# Mutations in a nanobody against a bacterial TIGR04076 family protein

## The starting design and how it sits

The target is a TIGR04076 family protein from Bacteria, and the sequence used may be only one domain of it. The binder is a nanobody of 117 residues. Both chains are numbered sequentially from their first residue, so the nanobody positions do not follow an antibody numbering scheme.

Target sequence: MGEDQVRDIVKQIVDITDEDWETFKTGSPGVYKFFTQIEQVGKHRIVAEVIESHYCAAGLKKGQKIVIEGGALIPEKSTAPLCMRAIGPLTGFVNTILEKIVDGQDPNDRVFKVAECLDPGLEAGGLGKVKFAVRTEPM

Starting design: QVQLQESGGGLVQPGGSLRLSCAASGFISSIFAERWYRQAPGEEREFVAFIFNFGGITNYADSVKGRFTISRDNGKNTLYLQMNSLKPEDTAVYFCVADLDGDETSWGQGTQVTVSS

Modelled complex:
């Protein structure tokens, strides 16, 4: 995306002033690069699908999904309860996926593809344990 | 190629409501954001509302905030503009616009909205 198109999109998304635009453009080259790739970011949906659930007090069940678009969790598209102890571990996966998209890499080609909730499970001094397969899907 | 077709315009009294629709067809996978613009006679085109294709992000011109709502039905590939509390100054031709991959845009032909007693 060229500079004029990036500026227009950023103004629409965050309503940035002309003065702050100049500060952003020169002072935030990494974030600027992210917005040059925003159309590619918009083509991917991040899905954390429950693949295991044992005694989860929040009621997460196998097959339920947490949907994330860009950096935002989308409750109305998610079928899983939005447990904070599950969401916390997902933040690293989301950031890694976004970085890969911006760099033109395959966001599904990652070292780690499975996340776990913070509860260590019954055998490890917890009770409920939930595992998610984290992937991207086309929008 | 993306084709956009607006509908739902018409004549309405001040204080009334209208809902505009914009049906998208063709290579719709290239759309990453959509907008409404309007143009009154003798005026330049004016931004009305914006919706990003993901993330729940919307934006509105100050003149329409609280009165207009942009939304999208992804299952129908249709963009909406719900216009409430209409005023005579809202009289214009309303255009839907799609932002496409490769710095391209597509514009509809427009639908007339007239707010008059």
């Amino acid at each position: 995306m060229g500079e004029d198109q990036v500026r227009d999109i950023v103004k629409q998304i965050v309503d940035i002033t002309d003065e702050d635009w100049e500060t952003f453009k020169t002072g935030s080259p990494g974030v600027y690069k992210f917005f040059t790739q925003i159309e590619q970011v918009g083509k991917h949906r991040i899905v954390a699908e429950v693949i295991e659930s044992h005694y989860c007090a929040a009621g997460l069940k196998k097959g339920q999904k947490i949907v994330i678009e860009g950096g935002a969790l989308i409750p109305e598209k998610s079928t899983a309860p939005l447990c904070m102890r599950a969401i916390g571990p997902l933040t690293g996966f989301v950031n890694t996926i976004l970085e890969k998209i911006v760099d033109g890499q395959d966001p599904n080609d990652r070292v780690f593809k499975v996340a776990e909730c913070l509860d260590p499970g019954l055998e490890a001094g917890g009770l409920g344990k939930v595992k998610f397969a984290v992937r991207t899907e086309p929008m | 190629q993306v084709q956009l077709q607006e509908s739902g315009g018409g004549l309405v009294q001040p204080g009334g409501s209208l809902r505009l629709s914009c049906a998208a067809s063709g290579f719709i996978s290239s759309i990453f954001a959509e907008r409404w613009y309007r143009q009154a006679p003798g005026e330049e085109r004016e931004f009305v509302a914006f919706i990003f294709n993901f993330g729940g992000i919307t934006n509105y011109a100050d003149s329409v905030k609280g009165r207009f709502t942009i939304s999208r039905d992804n299952g129908k590939n249709t963009l909406y503009l719900q216009m409430n509390s209409l005023k005579p100054e809202d009289t214009a031709v309303y255009f839907c616009v799609a932002d496409l991959d490769g710095d391209e845009t597509s514009w509809g032909q427009g639908t007339q909205v007239t707010v008059s007693s």

All the structures and binding outcomes below are computed; none has been measured.

In the starting model, the nanobody lies across two helical stretches of the target and reaches a nearby strand and loop. From CDR1, F32 packs against target I9 and E39, and R35 forms a salt bridge with target D8. CDR2 supplies most of the greasy surface: F50 covers Q12 and I13, F52 sits on I13 and I38, I57 adds to the contact with I13, and F54 reaches V41, G42, E69 and G70. The backbone of G55 hydrogen-bonds to E69. Framework residue F47 rests on Q12.

CDR3 is more polar. D99 lies near target D8, which carries the same charge. D101 is close to E39, also of like charge, but pairs with K43. The backbone of G102 hydrogen-bonds to E39, while D103 packs on M1 and Q5 and its side chain bonds to the backbone of G2.

Each design below is compared with the parent, meaning the best design so far.

## N to D at position 59

Under N to D at position 59, the interface with the target is predicted to become much weaker. The parent stays as it was.

N59 is in CDR2, at the edge of the interface, where it only grazes target K11 and Q12. The mutation replaces a neutral side chain with a negatively charged one of similar size. A negative charge near K11 might be expected to help, yet the model finds no placement of this design that it trusts. The contacts do not explain the fall.

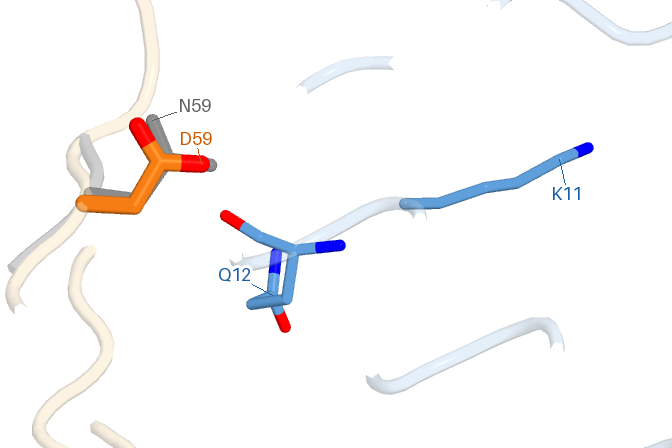
Close-up of N to D at position 59 with target residues K11 and Q12; the old side chain is gray, the new one orange and the target blue. Each close-up shows one of several predicted models, with close polar atoms joined by dashes; the description keeps to bonds found in a majority of the models.

## G to V at position 55

By the model's reckoning, the variant with G to V at position 55 is a far weaker binder than the parent, which is kept.

G55 is in CDR2, beside F54, and its backbone hydrogen-bonds to target E69. With valine here, the modelled complex no longer holds together convincingly, and that bond cannot be relied on. A likely reason is size: glycine has no side chain, and valine brings a branched one to a place where the backbone itself meets the target.

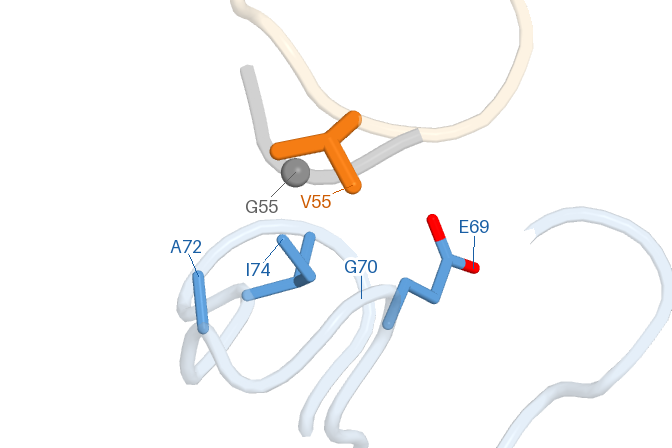
Close-up of G to V at position 55 with target residues E69, G70, A72 and I74.

## D to G at position 101

The predicted affinity class for D to G at position 101 is essentially unaltered. The parent is not replaced.

D101, in CDR3, has a mixed role: it forms a salt bridge with target K43 but sits near the like-charged E39. G101 gives up both and makes only slight contact with E39. Elsewhere, F32 and F54 now reach I38, and F50 reaches I9. Losing a favorable and an unfavorable charge contact together may roughly cancel out.

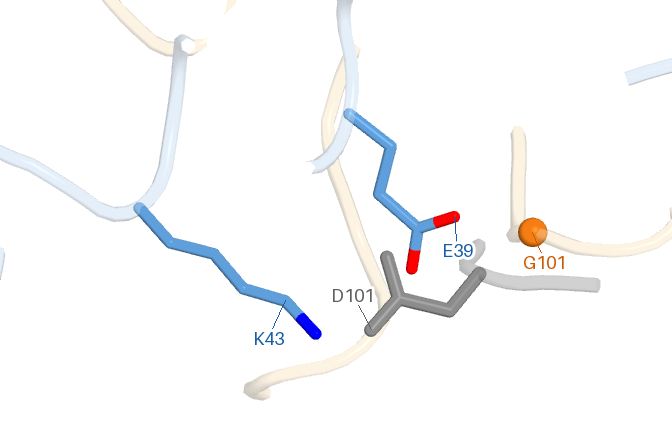
Close-up of D to G at position 101 with target residues E39 and K43.

## F to H at position 54

If we introduce F to H at position 54, what we should see, according to the prediction, is steady binding. The parent carries on unchanged.

F54 is the CDR2 side chain that spreads over target V41, G42, E69 and G70. H54 keeps only the packing on E69, and nearby F52 loses its contact with I13. Histidine is smaller and more polar than phenylalanine, though still aromatic. So much lost contact would suggest a weaker design, and the contacts do not show what makes up for it.

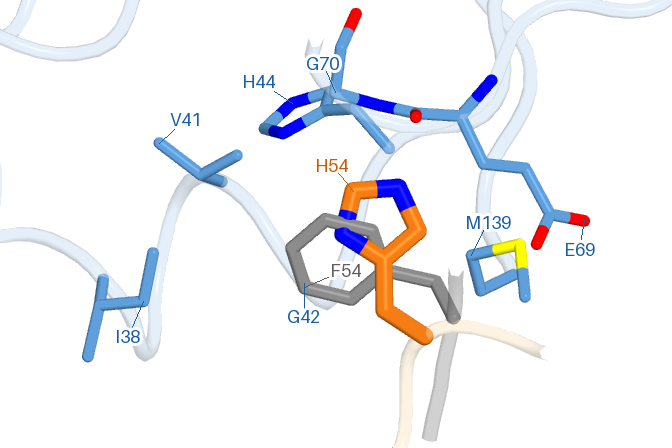
Close-up of F to H at position 54 with target residues I38, V41, G42, H44, E69, G70 and M139.

## F to L at 52, N to D at 59 and T to I at 105

With F to L at position 52, N to D at position 59 and T to I at position 105 made together, the interface is predicted to become neither stronger nor weaker. The parent remains.

In CDR2, F52 packs on target I13 and I38, whereas L52 touches them only lightly. D59 stays at the margin near Q12, and position 105, in CDR3, has no steady contact either before or after. Meanwhile F32 and F54 both gain packing on I38, and F54 also reaches M139. The smaller leucine may leave room for these neighbors, but three mutations at once cannot show what each contributes.

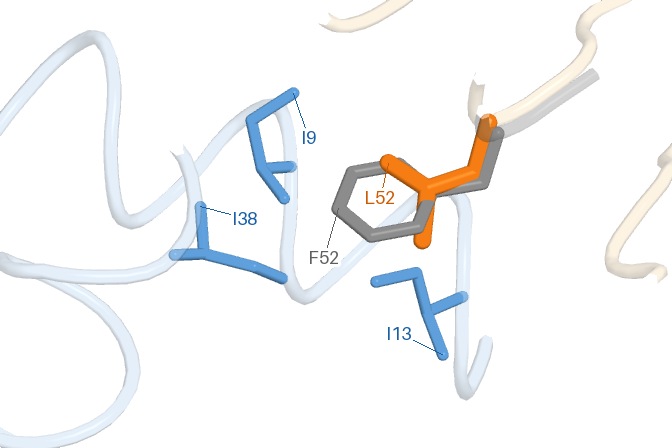
Close-up of F to L at position 52, from the triple mutant, with target residues I9, I13 and I38.

## F to L at position 52

By the model's reckoning, the variant with F to L at position 52 alone is a stronger binder than the parent. It becomes the new parent.

The contacts change much as they did in the triple mutant. L52 itself keeps only a light touch on target I13, while F32 and F54 pack on I38 and F54 extends to M139. Leucine is still greasy but smaller than phenylalanine, which may let the two neighboring aromatic rings settle better. Taken with the previous design, the result suggests that D59 and I105 together offset the gain from L52 in that setting.

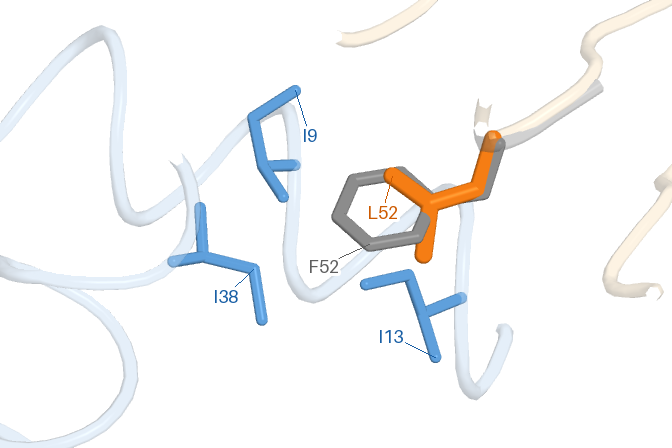
Close-up of F to L at position 52 with target residues I9, I13 and I38.

## E to K at position 104

The predicted affinity class for E to K at position 104 is essentially unaltered, and the L52 parent is kept.

E104 lies late in CDR3 and only brushes target Q5. K104 loses even that. The mutation reverses the charge, but so far from any firm contact that a small effect is unsurprising.

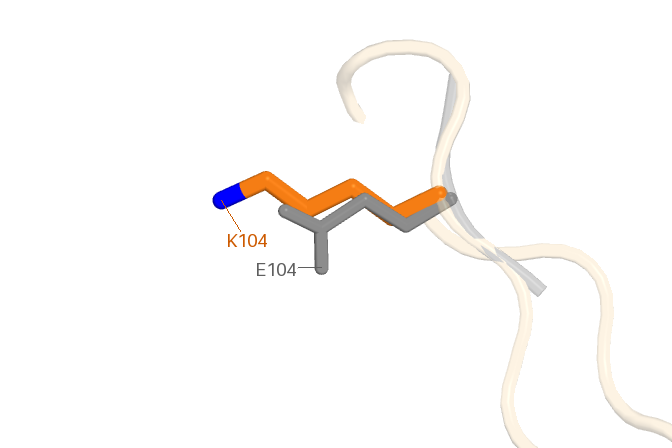
Close-up of E to K at position 104; no target residue is close enough to be drawn.

## F to Q at 50, G to H at 55 and D to W at 103

If we introduce F to Q at position 50, G to H at position 55 and D to W at position 103, the prediction is much looser binding. The parent stands.

All three positions work in the parent. F50 packs on target I9, Q12 and I13; the backbone of G55 bonds to E69; and D103 packs on M1 and Q5 while bonding to the backbones of G2 and Q5. The variant has no dependable modelled pose, so none of these contacts can be counted on. Polar Q50 is probably a poor match for I9 and I13, but the fall cannot be assigned to any one mutation.

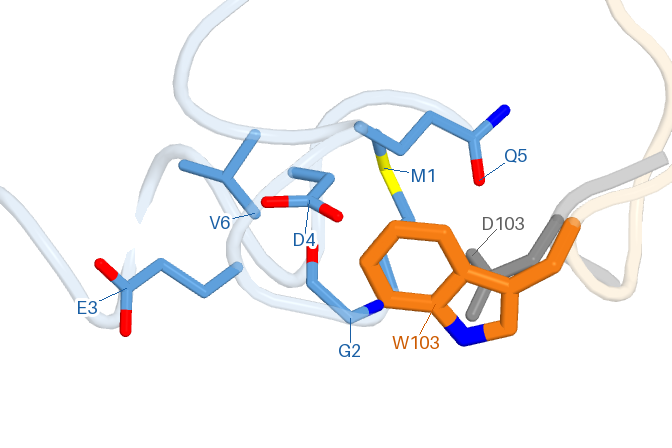
Close-up of D to W at position 103, laid onto the earlier design's pose, with target residues M1, G2, E3, D4, Q5 and V6.

## D to Y at position 101

Under D to Y at position 101, the interface with the target is predicted to become weaker. The parent is retained.

In this parent, D101 packs on target E39 despite the like charge and pairs with K43. With Y101, the model cannot place the complex reliably. Losing the salt bridge is unlikely to be the whole story, since glycine lost it at little cost in the starting design. The bulk of tyrosine is the likelier problem.

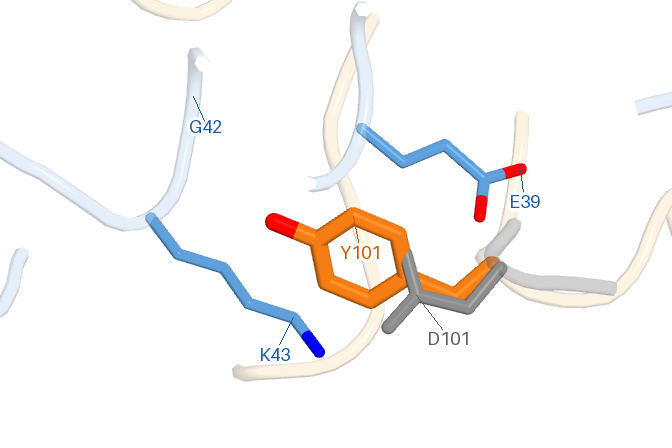
Close-up of D to Y at position 101 with target residues E39, G42 and K43.

## N to D at 59, D to Y at 99 and T to I at 105

By the model's reckoning, the variant combining N to D at position 59, D to Y at position 99 and T to I at position 105 is a stronger binder than the parent. It becomes the new parent, with L52 still in place.

Position 59 bonds to target Q12 both before and after. Y99 lightly touches Q5 and D8, and I105 grazes Q5. R35 gains a hydrogen bond to Q12, while D103 loses its packing on Q5. D59 and I105 were already tried with L52 and brought no gain over the starting design, so the comparison points to Y99. Removing a negative charge from the neighborhood of D8 may be what helps, though Y99 has not been tested alone.

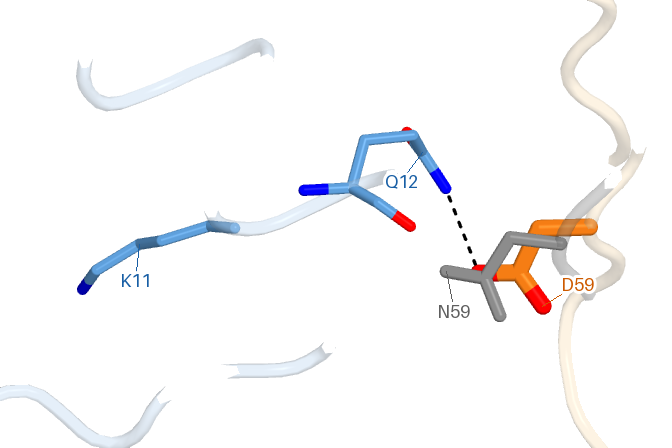
Close-up of N to D at position 59, from the triple mutant, with target residues K11 and Q12.

## D to G at position 101, in the changed parent

The predicted affinity class for D to G at position 101 is improved in this background. The mutation is carried forward into a new parent.

As before, glycine gives up the salt bridge with target K43 and the crowding of like charges at E39. This time the backbone of G101 forms a hydrogen bond to E39, where the same mutation in the starting design made only slight contact. That new bond, without a negative side chain beside E39, may account for the gain.

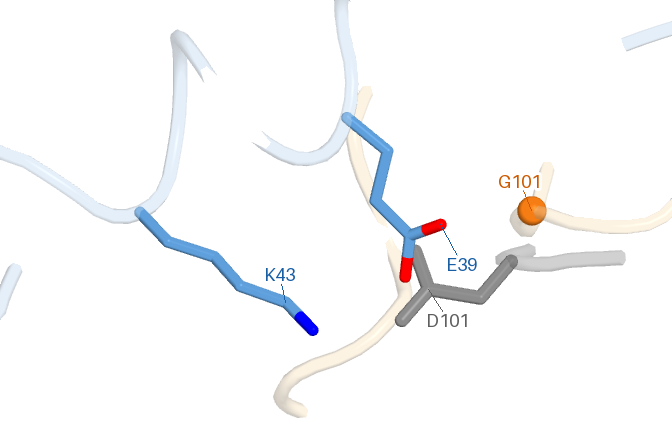
Close-up of D to G at position 101 with target residues E39 and K43.

## F to Y at 50, G to R at 56 and D to T at 103

If we introduce F to Y at position 50, G to R at position 56 and D to T at position 103, the prediction is much looser binding. The parent is kept.

F50 packs on target Q12 and I13, G56 lightly touches I74, and D103 packs on M1 while its side chain bonds to the backbone of G2. None of this survives in a pose the model can vouch for. R56 puts a long, charged chain where there was none, which could be disruptive, but the three effects cannot be separated.

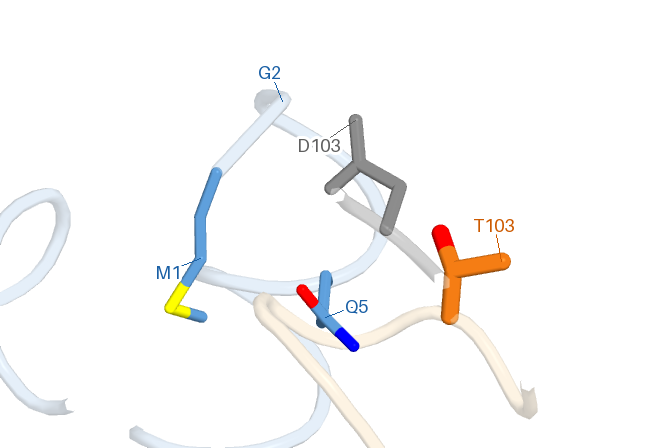
Close-up of D to T at position 103, laid onto the earlier design's pose, with target residues M1, G2 and Q5.

## D to N at position 59

Under D to N at position 59, which restores the original residue, the interface is predicted to become weaker. D59 stays in the parent.

N59 still bonds to target Q12 and adds a bond to that residue's backbone. The losses are elsewhere: F32 no longer packs on Q5, and R35 loses its bond to Q12. Those lost contacts may outweigh the local gain. Aspartate is therefore favored here, although it did badly alone in the starting design, so its value seems to depend on its surroundings.

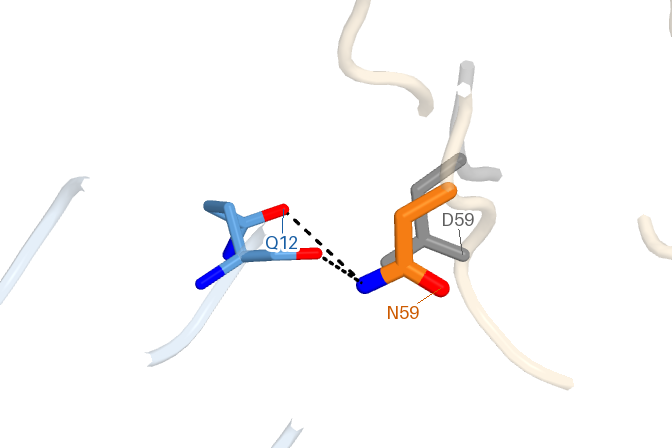
Close-up of D to N at position 59 with target residue Q12.

## E to K at position 104, in the changed parent

By the model's reckoning, the variant with E to K at position 104 is about as good a binder as the parent, which remains in place.

Both E104 and K104 only skim target Q5. The result matches the earlier test: the position is marginal to the interface, and the sign of its charge seems to matter little.

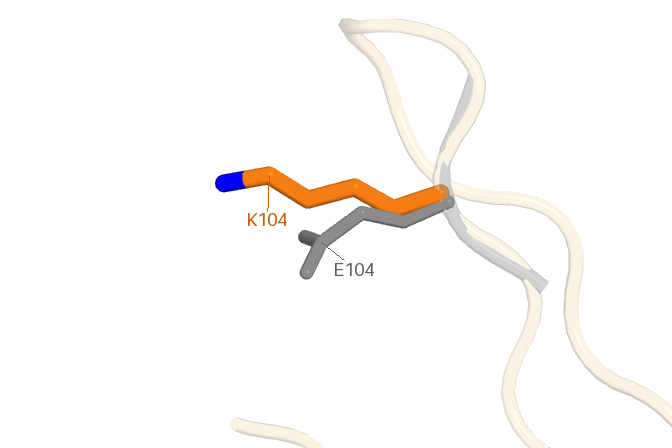
Close-up of E to K at position 104; no target residue is close enough to be drawn.

## R to Y at position 35

The predicted affinity class for R to Y at position 35 is severely compromised. The parent keeps its arginine.

R35, in CDR1, forms a salt bridge with target D8 and a hydrogen bond to Q12. Y35 keeps a bond to Q12 and packs on it, and Y99 gains a bond to D8 and packing on I9. These gains do not rescue the design. The likeliest loss is the positive charge facing D8, which tyrosine cannot supply.

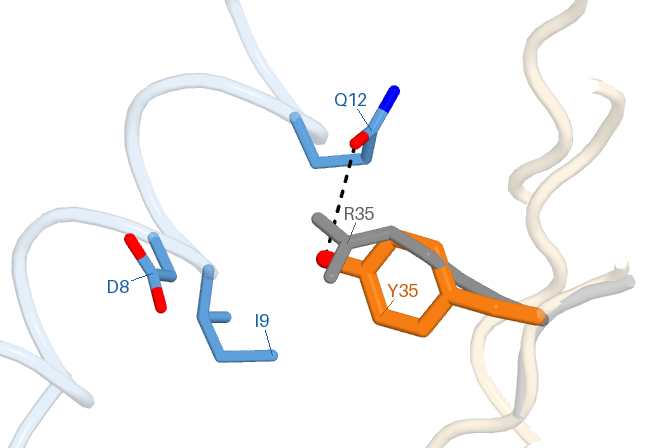
Close-up of R to Y at position 35 with target residues D8, I9 and Q12.

## S to W at 30, F to Y at 50 and D to T at 59

If we introduce S to W at position 30, F to Y at position 50 and D to T at position 59, the prediction is much looser binding. The parent is unchanged.

S30 lightly touches target E39, F50 packs on Q12 and I13, and D59 bonds to Q12. The model offers no credible arrangement for the triple mutant. W30 is far larger than serine and may not fit beside E39, but its share of the fall cannot be told from the others'.

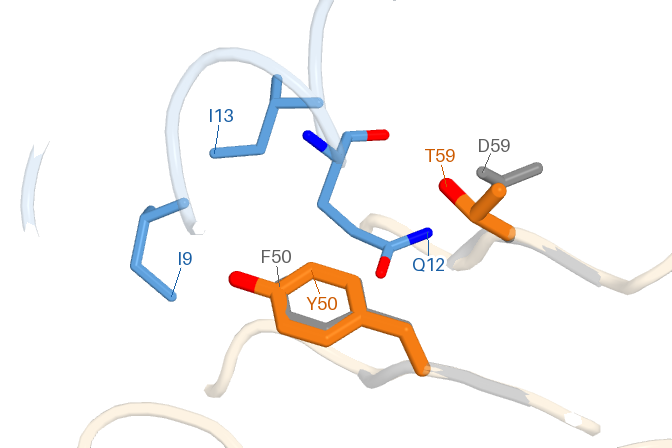
Close-up of F to Y at position 50 and D to T at position 59, laid onto the earlier design's pose, with target residues I9, Q12 and I13.

## R to H at position 35

Under R to H at position 35, the interface with the target is predicted to become much weaker. R35 is kept.

H35 only grazes target Q12, losing both the salt bridge with D8 and the bond to Q12. Y99 again bonds to D8 and packs on I9, now on Q5 as well, without making good the loss. Histidine is shorter than arginine and less reliably charged, so it is probably a poor partner for D8.

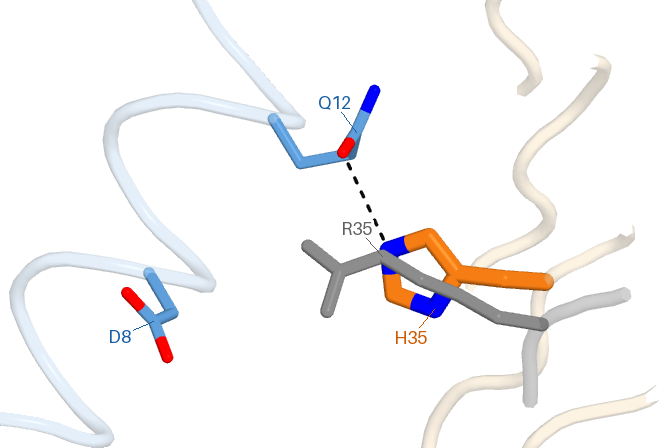
Close-up of R to H at position 35 with target residues D8 and Q12.

## N to G at 53, F to L at 54 and D to N at 103

By the model's reckoning, the variant with N to G at position 53, F to L at position 54 and D to N at position 103 is a far weaker binder than the parent, which is left as it was.

N53 makes slight contact with target M139. F54 now covers I38, V41, G42, E69, G70 and M139, and D103 packs on M1 and bonds to the backbone of G2. No trustworthy pose emerges for the variant. L54 gives up an aromatic ring at a broad contact, a plausible weakness, but the mutations were not separated.

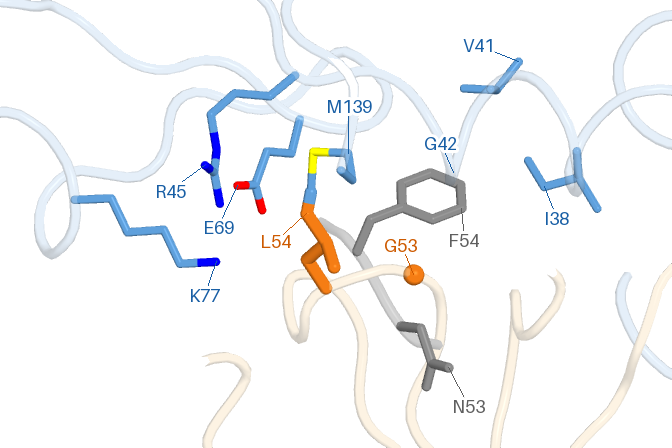
Close-up of F to L at position 54 and N to G at position 53 with target residues I38, V41, G42, R45, E69, K77 and M139.

## The best design

The best design carries L52, D59, Y99, G101 and I105. It is predicted to bind far better than the starting design, and its modelled interface is held with moderate confidence.

Final design: QVQLQESGGGLVQPGGSLRLSCAASGFISSIFAERWYRQAPGEEREFVAFILNFGGITDYADSVKGRFTISRDNGKNTLYLQMNSLKPEDTAVYFCVAYLGGDEISWGQGTQVTVSS

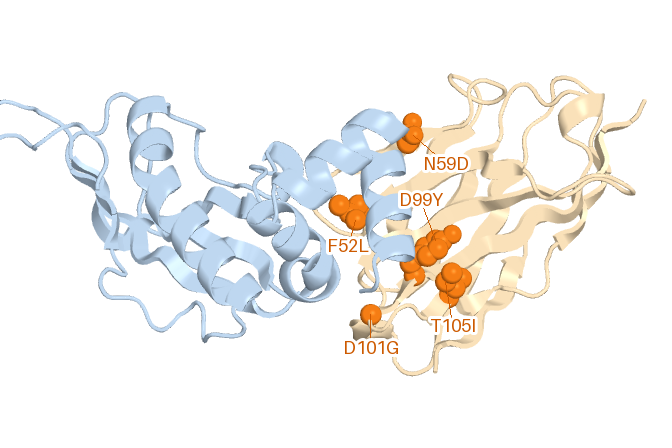
The whole final complex, with the target in pale blue, the binder in pale orange and the side chains that differ from the start as orange spheres.

## What this target wants from a binder

The predictions favor a greasy CDR2 surface over the target's helices. F50 packs on Q12 and I13, and every design that replaced it fell sharply, though always alongside other mutations. F54 spans I38 to M139; histidine was tolerated there in the starting design, while leucine was tried only within a failing combination. At position 52, the smaller leucine is favored over phenylalanine.

The clearest polar requirement is arginine at position 35, facing target D8: tyrosine and histidine each cost a great deal on their own. Glycine at 55 also looks important, since valine alone was very damaging and histidine failed in company. Aspartate at 103 is best left alone, although its replacements were never isolated.

Near the acidic target residues D8 and E39, the predictions lean against extra negative charge. Tyrosine at 99 appears to help, on indirect evidence. Glycine at 101 ranges from neutral to helpful depending on the background, while bulky tyrosine there is disfavored. Aspartate at 59 suits the final design but not the starting one, so it should be judged in context. Position 104 accepts either charge, and isoleucine at 105 has no proven effect of its own.